The target is a transferase from Streptomyces, possibly a single domain of it: MTTLARPTAPLRADCIADTAGGLTFDVTVDARGGAAHLVLRRREGHQEVFLPLTPGTGGRLRAALPSSVLLPEGCWDAYARVADDEWRLMPGVMDLRAADGRVPYETRHGNLSLRCGPAG

The starting binder is a nanobody (VHH) of 123 residues: QVQLQESGGGLVQPGGSLRLSCAASGFTFSDYGMSWVRQAPGEGREWVSDINGDSSNTFYADSVKGRFTIARDNVKNTLYLLMDSLKSDDTAVYYCARWTINDDPRQPNKLHWGQGTQVTVSS

This is the structural model for those sequences.
């Protein structure tokens, strides 16, 4: 039986907004040889969006949220699924100069979330 | 309130196939991603596969990729695992699962499990 290596520290994601309305998330995680994905989970409701985490620049894993993926209004909490665990993400560096309508932010508890549309 | 009931396990020979089912109730099934997880005797749990609410994203552990297929029917509130080319290493209790969510980045979210269904692969 084979399991993925577990993370050794809280996971962080750097967030970059692009001018086409998309977002990218670069996750610092030591997840060798296994599948990983980003989960966006709507706080009020139970909808989830899964985004694959694939090798990106700098040896980190990258997920893309293109503008074509629709997110209903509300707050969406960000997690990474690595092996058989799902970890709440903390924000890293955020480059949000192009953000529009879907804005990453740091919660009052220091966690990474995404605000879509008017504040609820 | 949340209830997950697996079925479809059994005894098969190596190279055989099974389809597992999971009936879900007590929550809005289509709003949640679901997982299959397995646990062999005396071993820790192993994640097998994930599917999101509308089936547009699926993911598989390397150990089952190409052999297993996860699927869901949101009209019948049922999750499936189609298992082909079974090996003895696939022997385990299989659970369908929905994640229990917390906001603490130092602790992972954990699974709400069903009762499980036994799959035994032996010659």
């Amino acid at each position: 039986m084979t399991t993925l290596a577990r993370p050794t520290a809280p996971l962080r994601a750097d967030c970059i907004a692009d001018t086409a309305g998309g977002l990218t998330f670069d996750v610092t995680v030591d997840a060798r040889g296994g599948a990983a994905h980003l989960v966006l989970r709507r706080r009020e409701g139970h909808q989830e969006v899964f985004l694959p985490l694939t090798p990106g620049t700098g040896g980190r894993l990258r997920a893309a949220l293109p503008s074509s993926v629709l997110l209903p209004e509300g707050c969406w909490d960000a997690y990474a699924r690595v092996a058989d665990d799902e970890w709440r993400l903390m924000p890293g560096v955020m480059d949000l100069r192009a953000a529009d309508g879907r804005v990453p932010y740091e919660t009052r508890h220091g966690n990474l979330s995404l605000r879509c549309g008017p504040a609820g | 309130q949340v209830q997950l009931q697996e079925s479809g396990g059994g005894l098969v020979q190596p190279g055989g196939s099974l389809r597992l089912s999971c009936a879900a109730s007590g929550f809005t099934f289509s709003d949640y991603g679901m997982s299959w997880v397995r646990q062999a005797p005396g071993e820790g749990r192993e994640w097998v596969s994930d599917i999101n609410g509308d089936s547009s994203n699926t993911f598989y552990a390397d150990s089952v990729k190409g052999r297993f297929t996860i699927a869901r029917d949101n009209v019948k509130n049922t999750l499936y695992l189609l298992m082909d080319s079974l090996k003895s290493d696939d022997t385990a209790v299989y659970y369908c699962a929905r994640w229990t969510i917390n906001d603490d980045p130092r602790q992972p979210n954990k699974l709400h499990w069903g009762q499980g269904t036994q799959v035994t692969v032996s010659s």

The site lies mostly on target strands. The binder's CDR1 and CDR2 face target His37 and the stretch from His46 to Pro52, while CDR3 covers the highly charged stretch from Arg81 to Arg88. Numbering is sequential along each chain and follows no antibody scheme.

All structures and binding effects here are inferred by computation, and none has been measured. Each mutant is compared with the working design, the best sequence up to that point, and its replacements are dropped unless said to be kept.

## Mutant 1

What happens when W99L and P105S are made together in CDR3?

Predicted affinity falls. Binder Trp99 lies against target Arg81, Asp84, Asp85 and Glu86, and binder Pro105 against target Arg88 and Met90. The mutant cannot be placed reliably. Leucine may cover too little surface, or serine may loosen the loop.

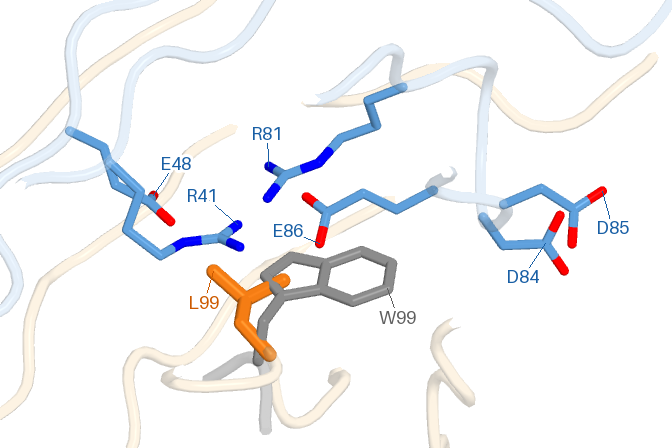
W99L is shown with the old side chain gray, the new one orange and target residues blue, including Arg81, Asp84, Asp85 and Glu86. Here and below, any dashes link polar atoms that lie close in one sampled model; the text follows the consensus of the predictions, so the two can differ.

## Mutant 2

How does the design fare with Y32R in CDR1 and N109V in CDR3?

The pair is computed to be unfavorable, and no dependable complex emerges. Binder Tyr32 hydrogen-bonds to target His46, while binder Asn109 touches target Tyr79 and bonds to Glu86 through both backbone and side chain. Valine cannot make that side-chain bond, though either replacement could be responsible.

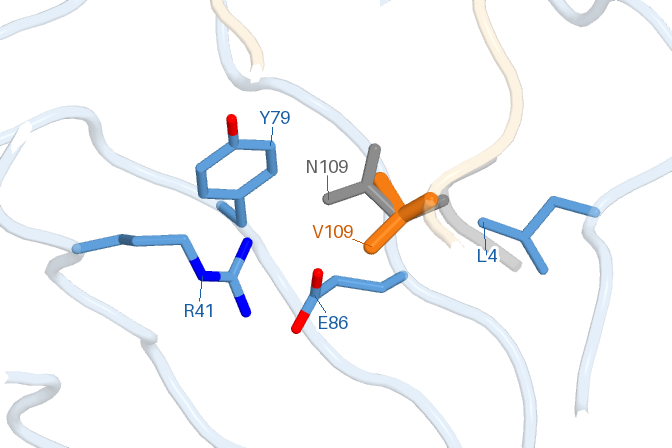
N109V appears with target Leu4, Arg41, Tyr79 and Glu86.

## Mutant 3

What do two new tyrosines, N57Y in CDR2 and D103Y in CDR3, do?

Predicted affinity is lower. Binder Asn57 rests on target Phe50, and binder Asp103 forms a salt bridge with target Arg88 while lying near the like charge of Asp77. Added bulk or the lost charge could be the cost, but the mutant's placement is too uncertain to tell.

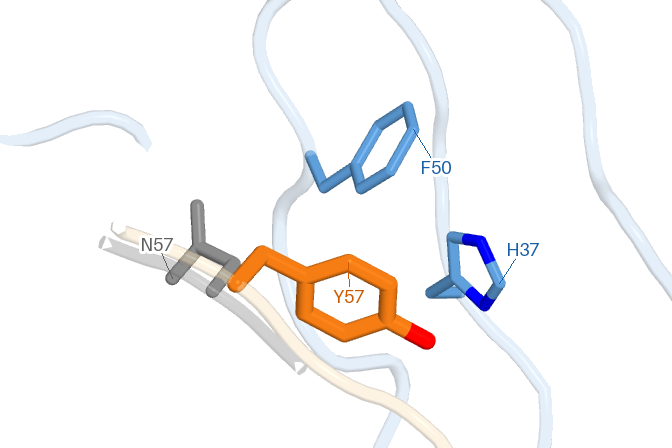
N57Y is laid onto the earlier pose beside target His37 and Phe50.

## Mutant 4

What follows from shortening a CDR2 side chain with N52S?

Predicted affinity rises, and N52S joins the working design. Binder Asn52 lies against target Phe50, whereas serine meets target Glu48. Binder Asp31 and the backbone of Gly53 gain hydrogen bonds to target His46, although binder Tyr32 and Trp47 lose their packing against target His46 and Ala35, respectively. The smaller side chain probably lets CDR2 settle closer to the target backbone.

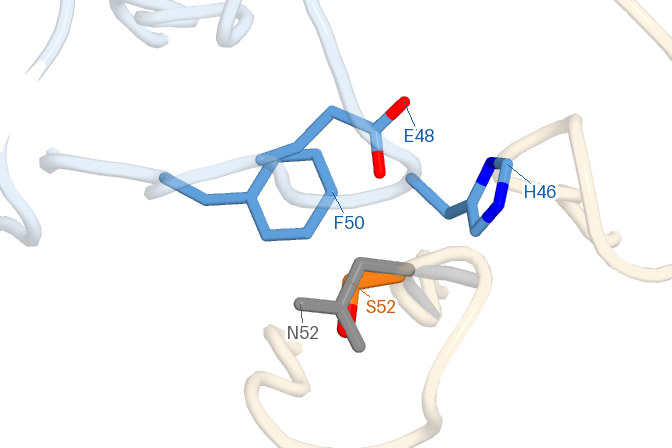
N52S is shown with target His46, Glu48 and Phe50, the old binder laid onto the new pose.

## Mutant 5

How do D50W and F59T, both in CDR2, affect the design?

It is far less likely to bind, by the model, which finds no convincing arrangement. Binder Asp50 hydrogen-bonds to target His37, touches Phe50 and pairs with Arg81. Binder Phe59 covers target His37, Phe50, Leu51 and Pro52. The pair removes both a charge partner and a broad nonpolar contact, and either loss may matter.

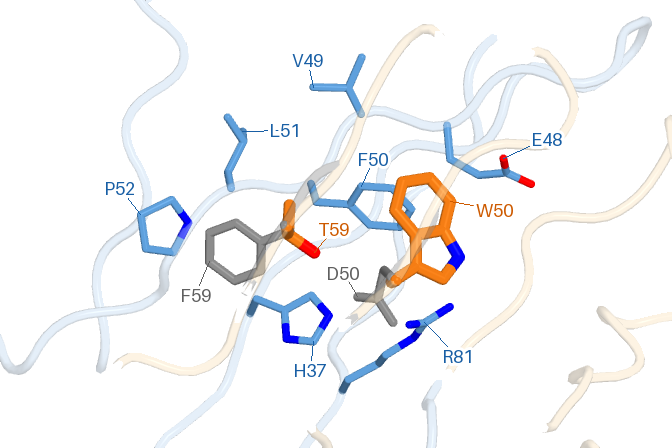
D50W and F59T are laid onto the earlier pose near target His37, Phe50, Pro52 and Arg81.

## Mutant 6

What is the effect of D103P in CDR3?

Predicted affinity falls sharply, leaving no trustworthy structure. Besides its salt bridge to target Arg88, binder Asp103 makes a backbone hydrogen bond to target Asn111. Proline removes the charge and restricts the backbone, so it may distort the loop.

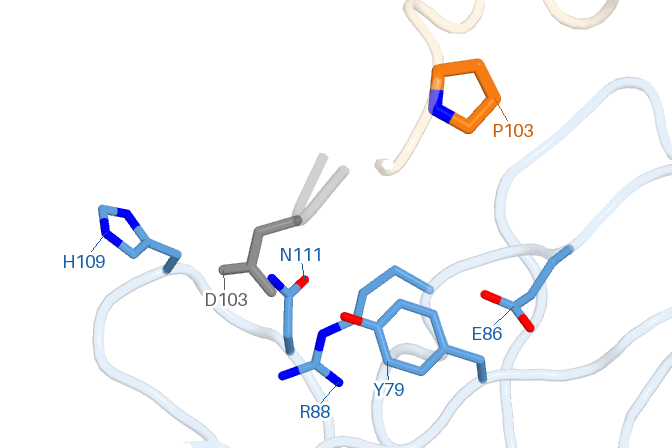
D103P is overlaid on the earlier pose with target Arg88, His109 and Asn111.

## Mutant 7

What if CDR3 becomes more polar through I101Q?

The replacement is computed to be strongly unfavorable. Binder Ile101 leans on target Arg41, whose side chain has a nonpolar stem. Glutamine may suit that surface less well or support the loop differently, but its contacts cannot be assigned with confidence.

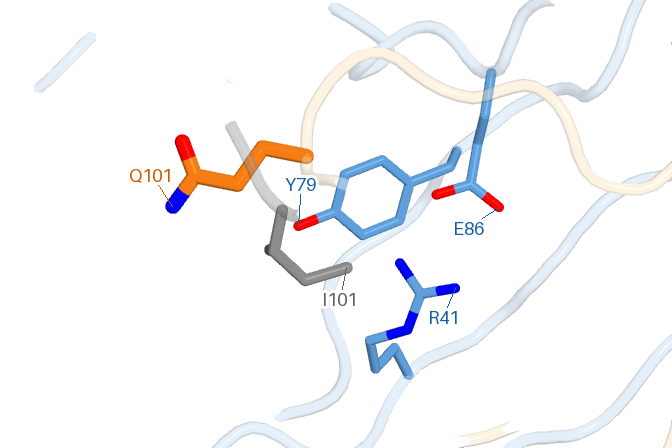
I101Q is laid onto the earlier pose among target Arg41, Tyr79 and Glu86.

## Mutant 8

How does D104Y in CDR3 turn out?

Predicted affinity is much lower, and the binder has no clear placement. Binder Asp104 only grazes target Arg88, so direct contacts do not explain the result.

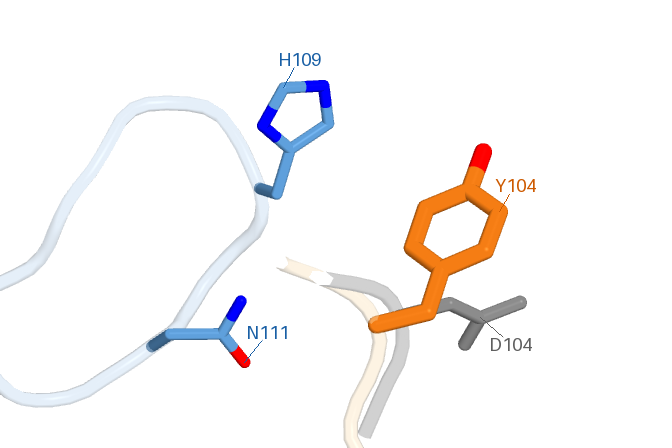
D104Y appears beside target His109 and Asn111.

## Mutant 9

What comes of S30D in CDR1 together with D104E in CDR3?

Predicted affinity falls steeply, with no reliable complex. Binder Ser30 and Asp104 have only marginal contact with target His46 and Arg88, respectively. Since D104Y also loses ground, aspartate may help shape CDR3, but S30D could contribute here.

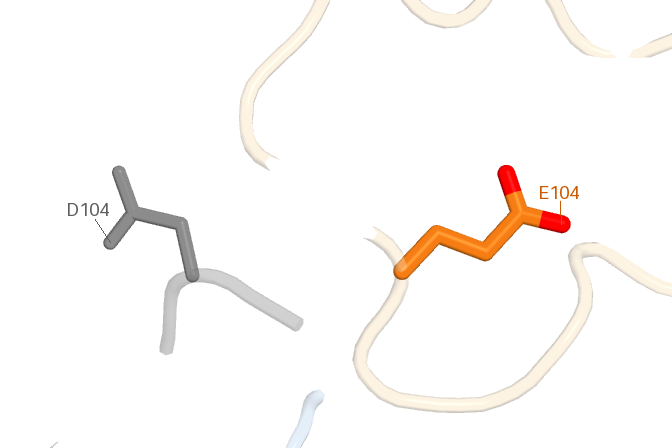
D104E is laid onto the earlier pose, with no target residue close enough to draw.

## Mutant 10

What does the extra methyl group of S52T do in CDR2?

By the model, the mutant is much less likely to bind, and its position is unresolved. Binder Ser52 sits against target Glu48. Both asparagine and threonine do worse than serine here, which suggests room for only a very small side chain.

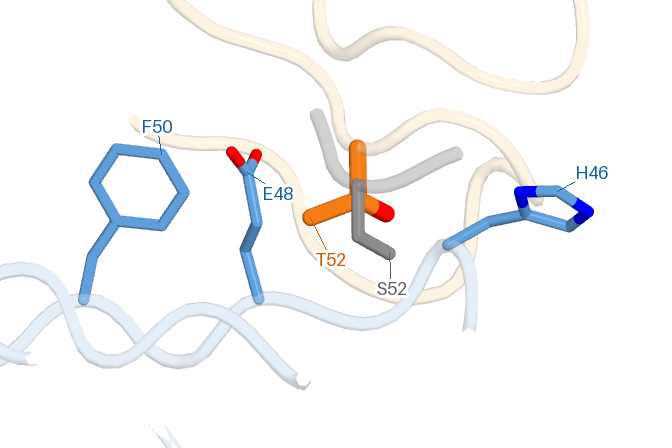
S52T is shown with target His46, Glu48 and Phe50.

## Mutant 11

How does CDR2 respond to the hydrophobic pair D54L and N57W?

They are computed to be highly unfavorable. Binder Asp54 hydrogen-bonds to target Gln47 and, backbone to backbone, to His46. Binder Asn57 touches target Glu48 and Phe50 and bonds to the latter's backbone. No credible complex is found, plausibly because this strand needs compact polar partners.

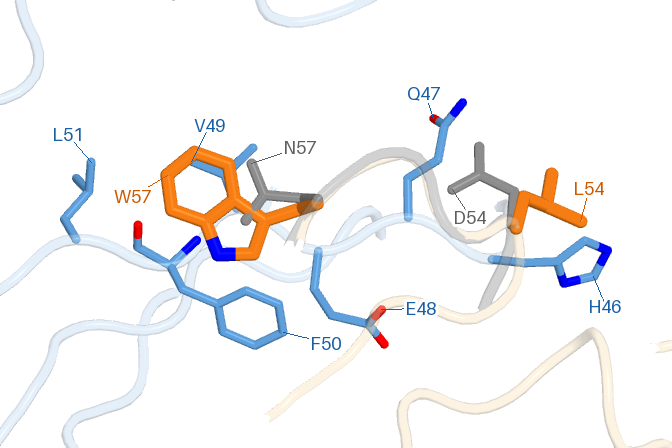
D54L and N57W are laid onto the earlier pose along target His46 to Leu51.

## Mutant 12

What results from S30R in CDR1 and T100V in CDR3?

Predicted affinity rises greatly, and both replacements are kept. Contacts do not readily explain it: binder residue 30 only brushes target His46 before and after, and neither side chain at binder position 100 touches the target steadily. Elsewhere, binder Asn57 gains contact with target Val49, binder Ile101 leaves target Arg41, and binder Asp103 loses both its bridge to target Arg88 and its closeness to Asp77. A rearranged CDR3 is possible, but neither replacement can be credited alone.

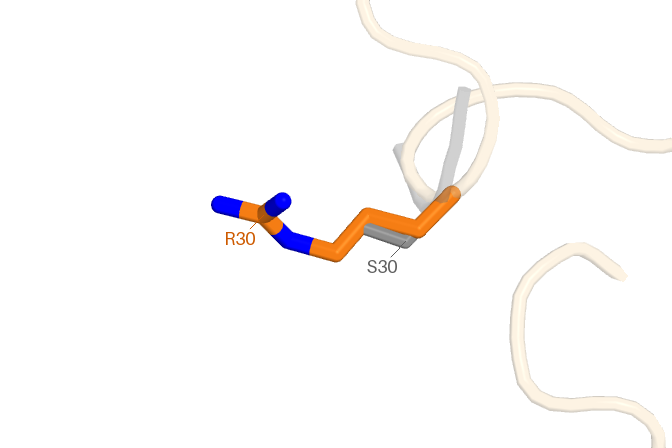
S30R is shown with no target residue near enough to draw.

## Mutant 13

What does S35N in CDR1 change?

Predicted affinity is far lower. Serine and asparagine alike scarcely reach target Arg81, but binder Ser52 loses its contact with target Glu48. The larger side chain may disturb the seating of CDR2 indirectly.

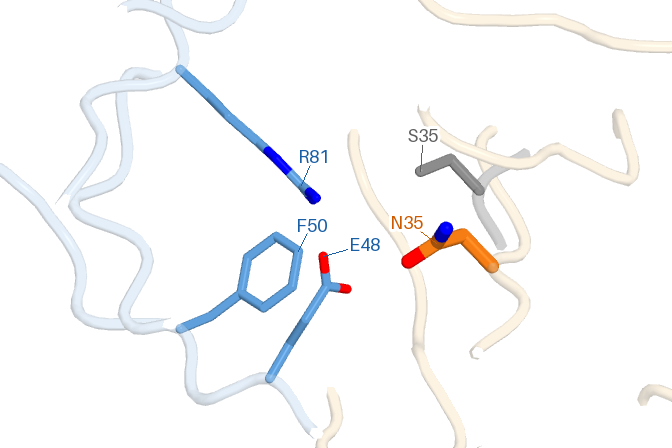
S35N appears with target Glu48, Phe50 and Arg81.

## Mutant 14

What happens when P108K adds a positive charge to CDR3?

The replacement is computed to be very unfavorable. Lysine retains proline's contacts with target Asp85 and Trp87 and forms a salt bridge to Asp85. However, binder Lys110 loses its own bridge to that residue, along with its closeness to target Arg6. New packing by binder Arg45 and Ile101 does not compensate. The design seems to trade one bridge for another while giving up proline's rigidity.

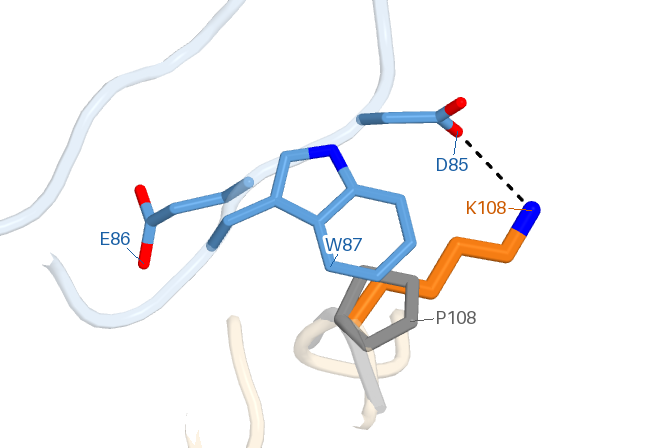
P108K is shown against target Asp85, Glu86 and Trp87.

## Mutant 15

How does the design take G33A in CDR1?

Predicted affinity falls a long way. Alanine presses against target Glu48, which glycine hardly reaches, and the backbone of binder Gly53 gains a hydrogen bond to the same residue. Binder Arg106, though, loses target Pro10. The methyl group may nudge the binder out of its better fit despite the added contacts.

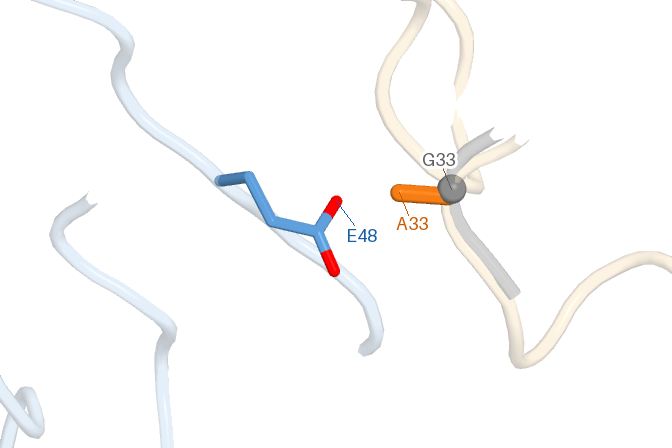
G33A appears beside target Glu48.

## Mutant 16

What is the outcome of W99R in CDR3?

Binding is far less likely, by the model, and no placement is secure. Arginine might seem suited to target Asp84, Asp85 and Glu86, but binder Trp99 also lies on the positive target Arg81. Together they appear to prefer a broad, neutral ring.

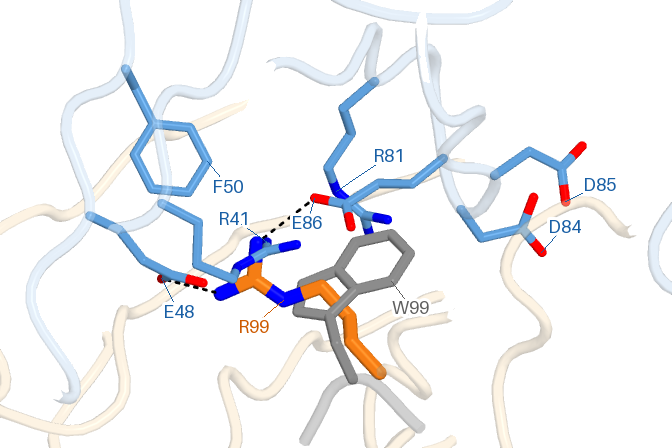
W99R is shown with target residues including Arg81, Asp84, Asp85 and Glu86.

## Mutant 17

Where do N57S in CDR2 and W99M in CDR3 lead?

Predicted affinity is much lower. Serine only skims target Val49, giving up asparagine's packing and its bond to the target Phe50 backbone. Methionine keeps target Arg81 and Glu86 but loses Asp84 and Asp85. Binder Ile101 and Leu111 gain contacts, while binder Arg106 loses target Pro10. Both replacements cover less of the target, so either could account for the drop.

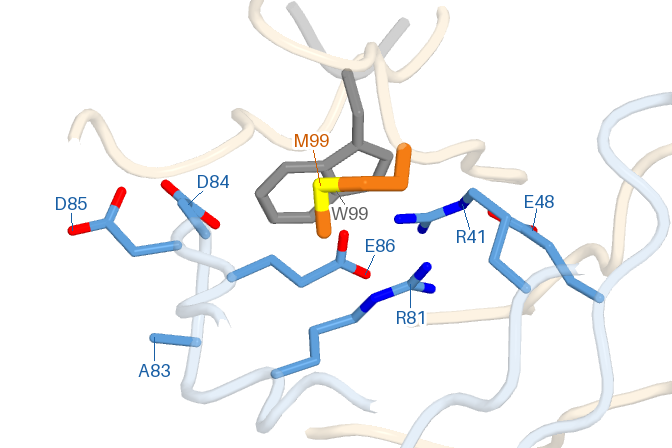
W99M appears with target residues including Arg81, Asp84, Asp85 and Glu86.

## Mutant 18

What does Q107W in CDR3 bring?

Predicted affinity falls markedly. Neither side chain makes more than glancing contact with target Trp87, yet the binder shifts. Binder Asp103 regains its bridge to target Arg88, binder Arg106 leaves target Pro10, and binder Lys110 parts from target Asp85 and Arg6. The bulky ring may act by repositioning CDR3.

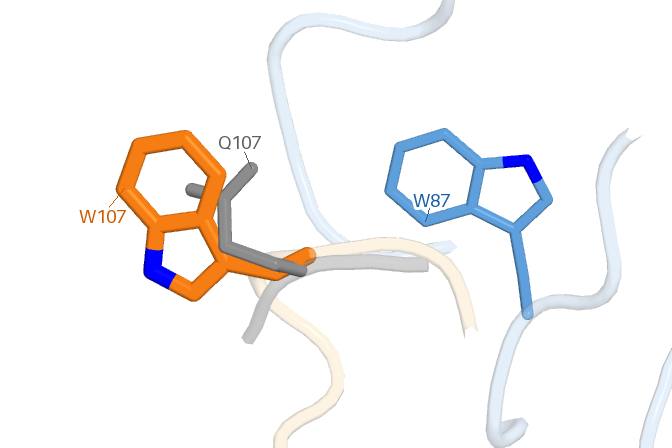
Q107W is shown beside target Trp87.

## What the target wants

The best design overall carries N52S, S30R and T100V: QVQLQESGGGLVQPGGSLRLSCAASGFTFRDYGMSWVRQAPGEGREWVSDISGDSSNTFYADSVKGRFTIARDNVKNTLYLLMDSLKSDDTAVYYCARWVINDDPRQPNKLHWGQGTQVTVSS

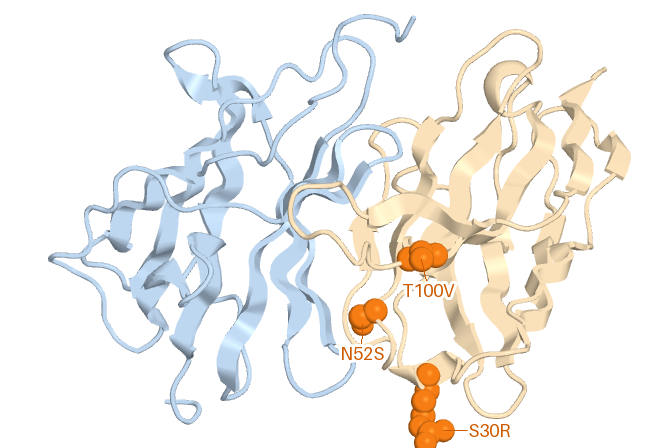
The whole final complex is shown with the target pale blue, the binder pale orange and the side chains changed by N52S, S30R and T100V as orange spheres.

Its predicted affinity is far higher than that of the start, though the modelled interface is only moderately certain.

In CDR2, the predictions favor small polar side chains along target His46 to Phe50. Binder Ser52 fits against target Glu48, while binder Gly53, Asp54 and Asn57 supply hydrogen bonds. Nearby, the acidic binder Asp50 engages target His37 and Arg81, and the aromatic binder Phe59 covers target His37, Phe50 and Pro52. Of these positions, only 52 is tested alone.

In CDR3, they favor a broad aromatic at 99 over target Arg81 and Asp84 to Glu86, proline at 108 against target Asp85 and Trp87, and asparagine at 109 bonded to target Glu86. The positive binder Lys110 and framework Arg45 pair with target Asp85 and Asp84, respectively. Binder Arg30 and Val100 are favored as a pair, for reasons the contacts leave open.

The predictions argue against added bulk at binder positions 33, 35, 52 and 107, and for keeping binder Trp99, Ile101, Asp103, Asp104 and Pro108. They also favor preserving the overall fit of the loops over adding a single contact or salt bridge that displaces another.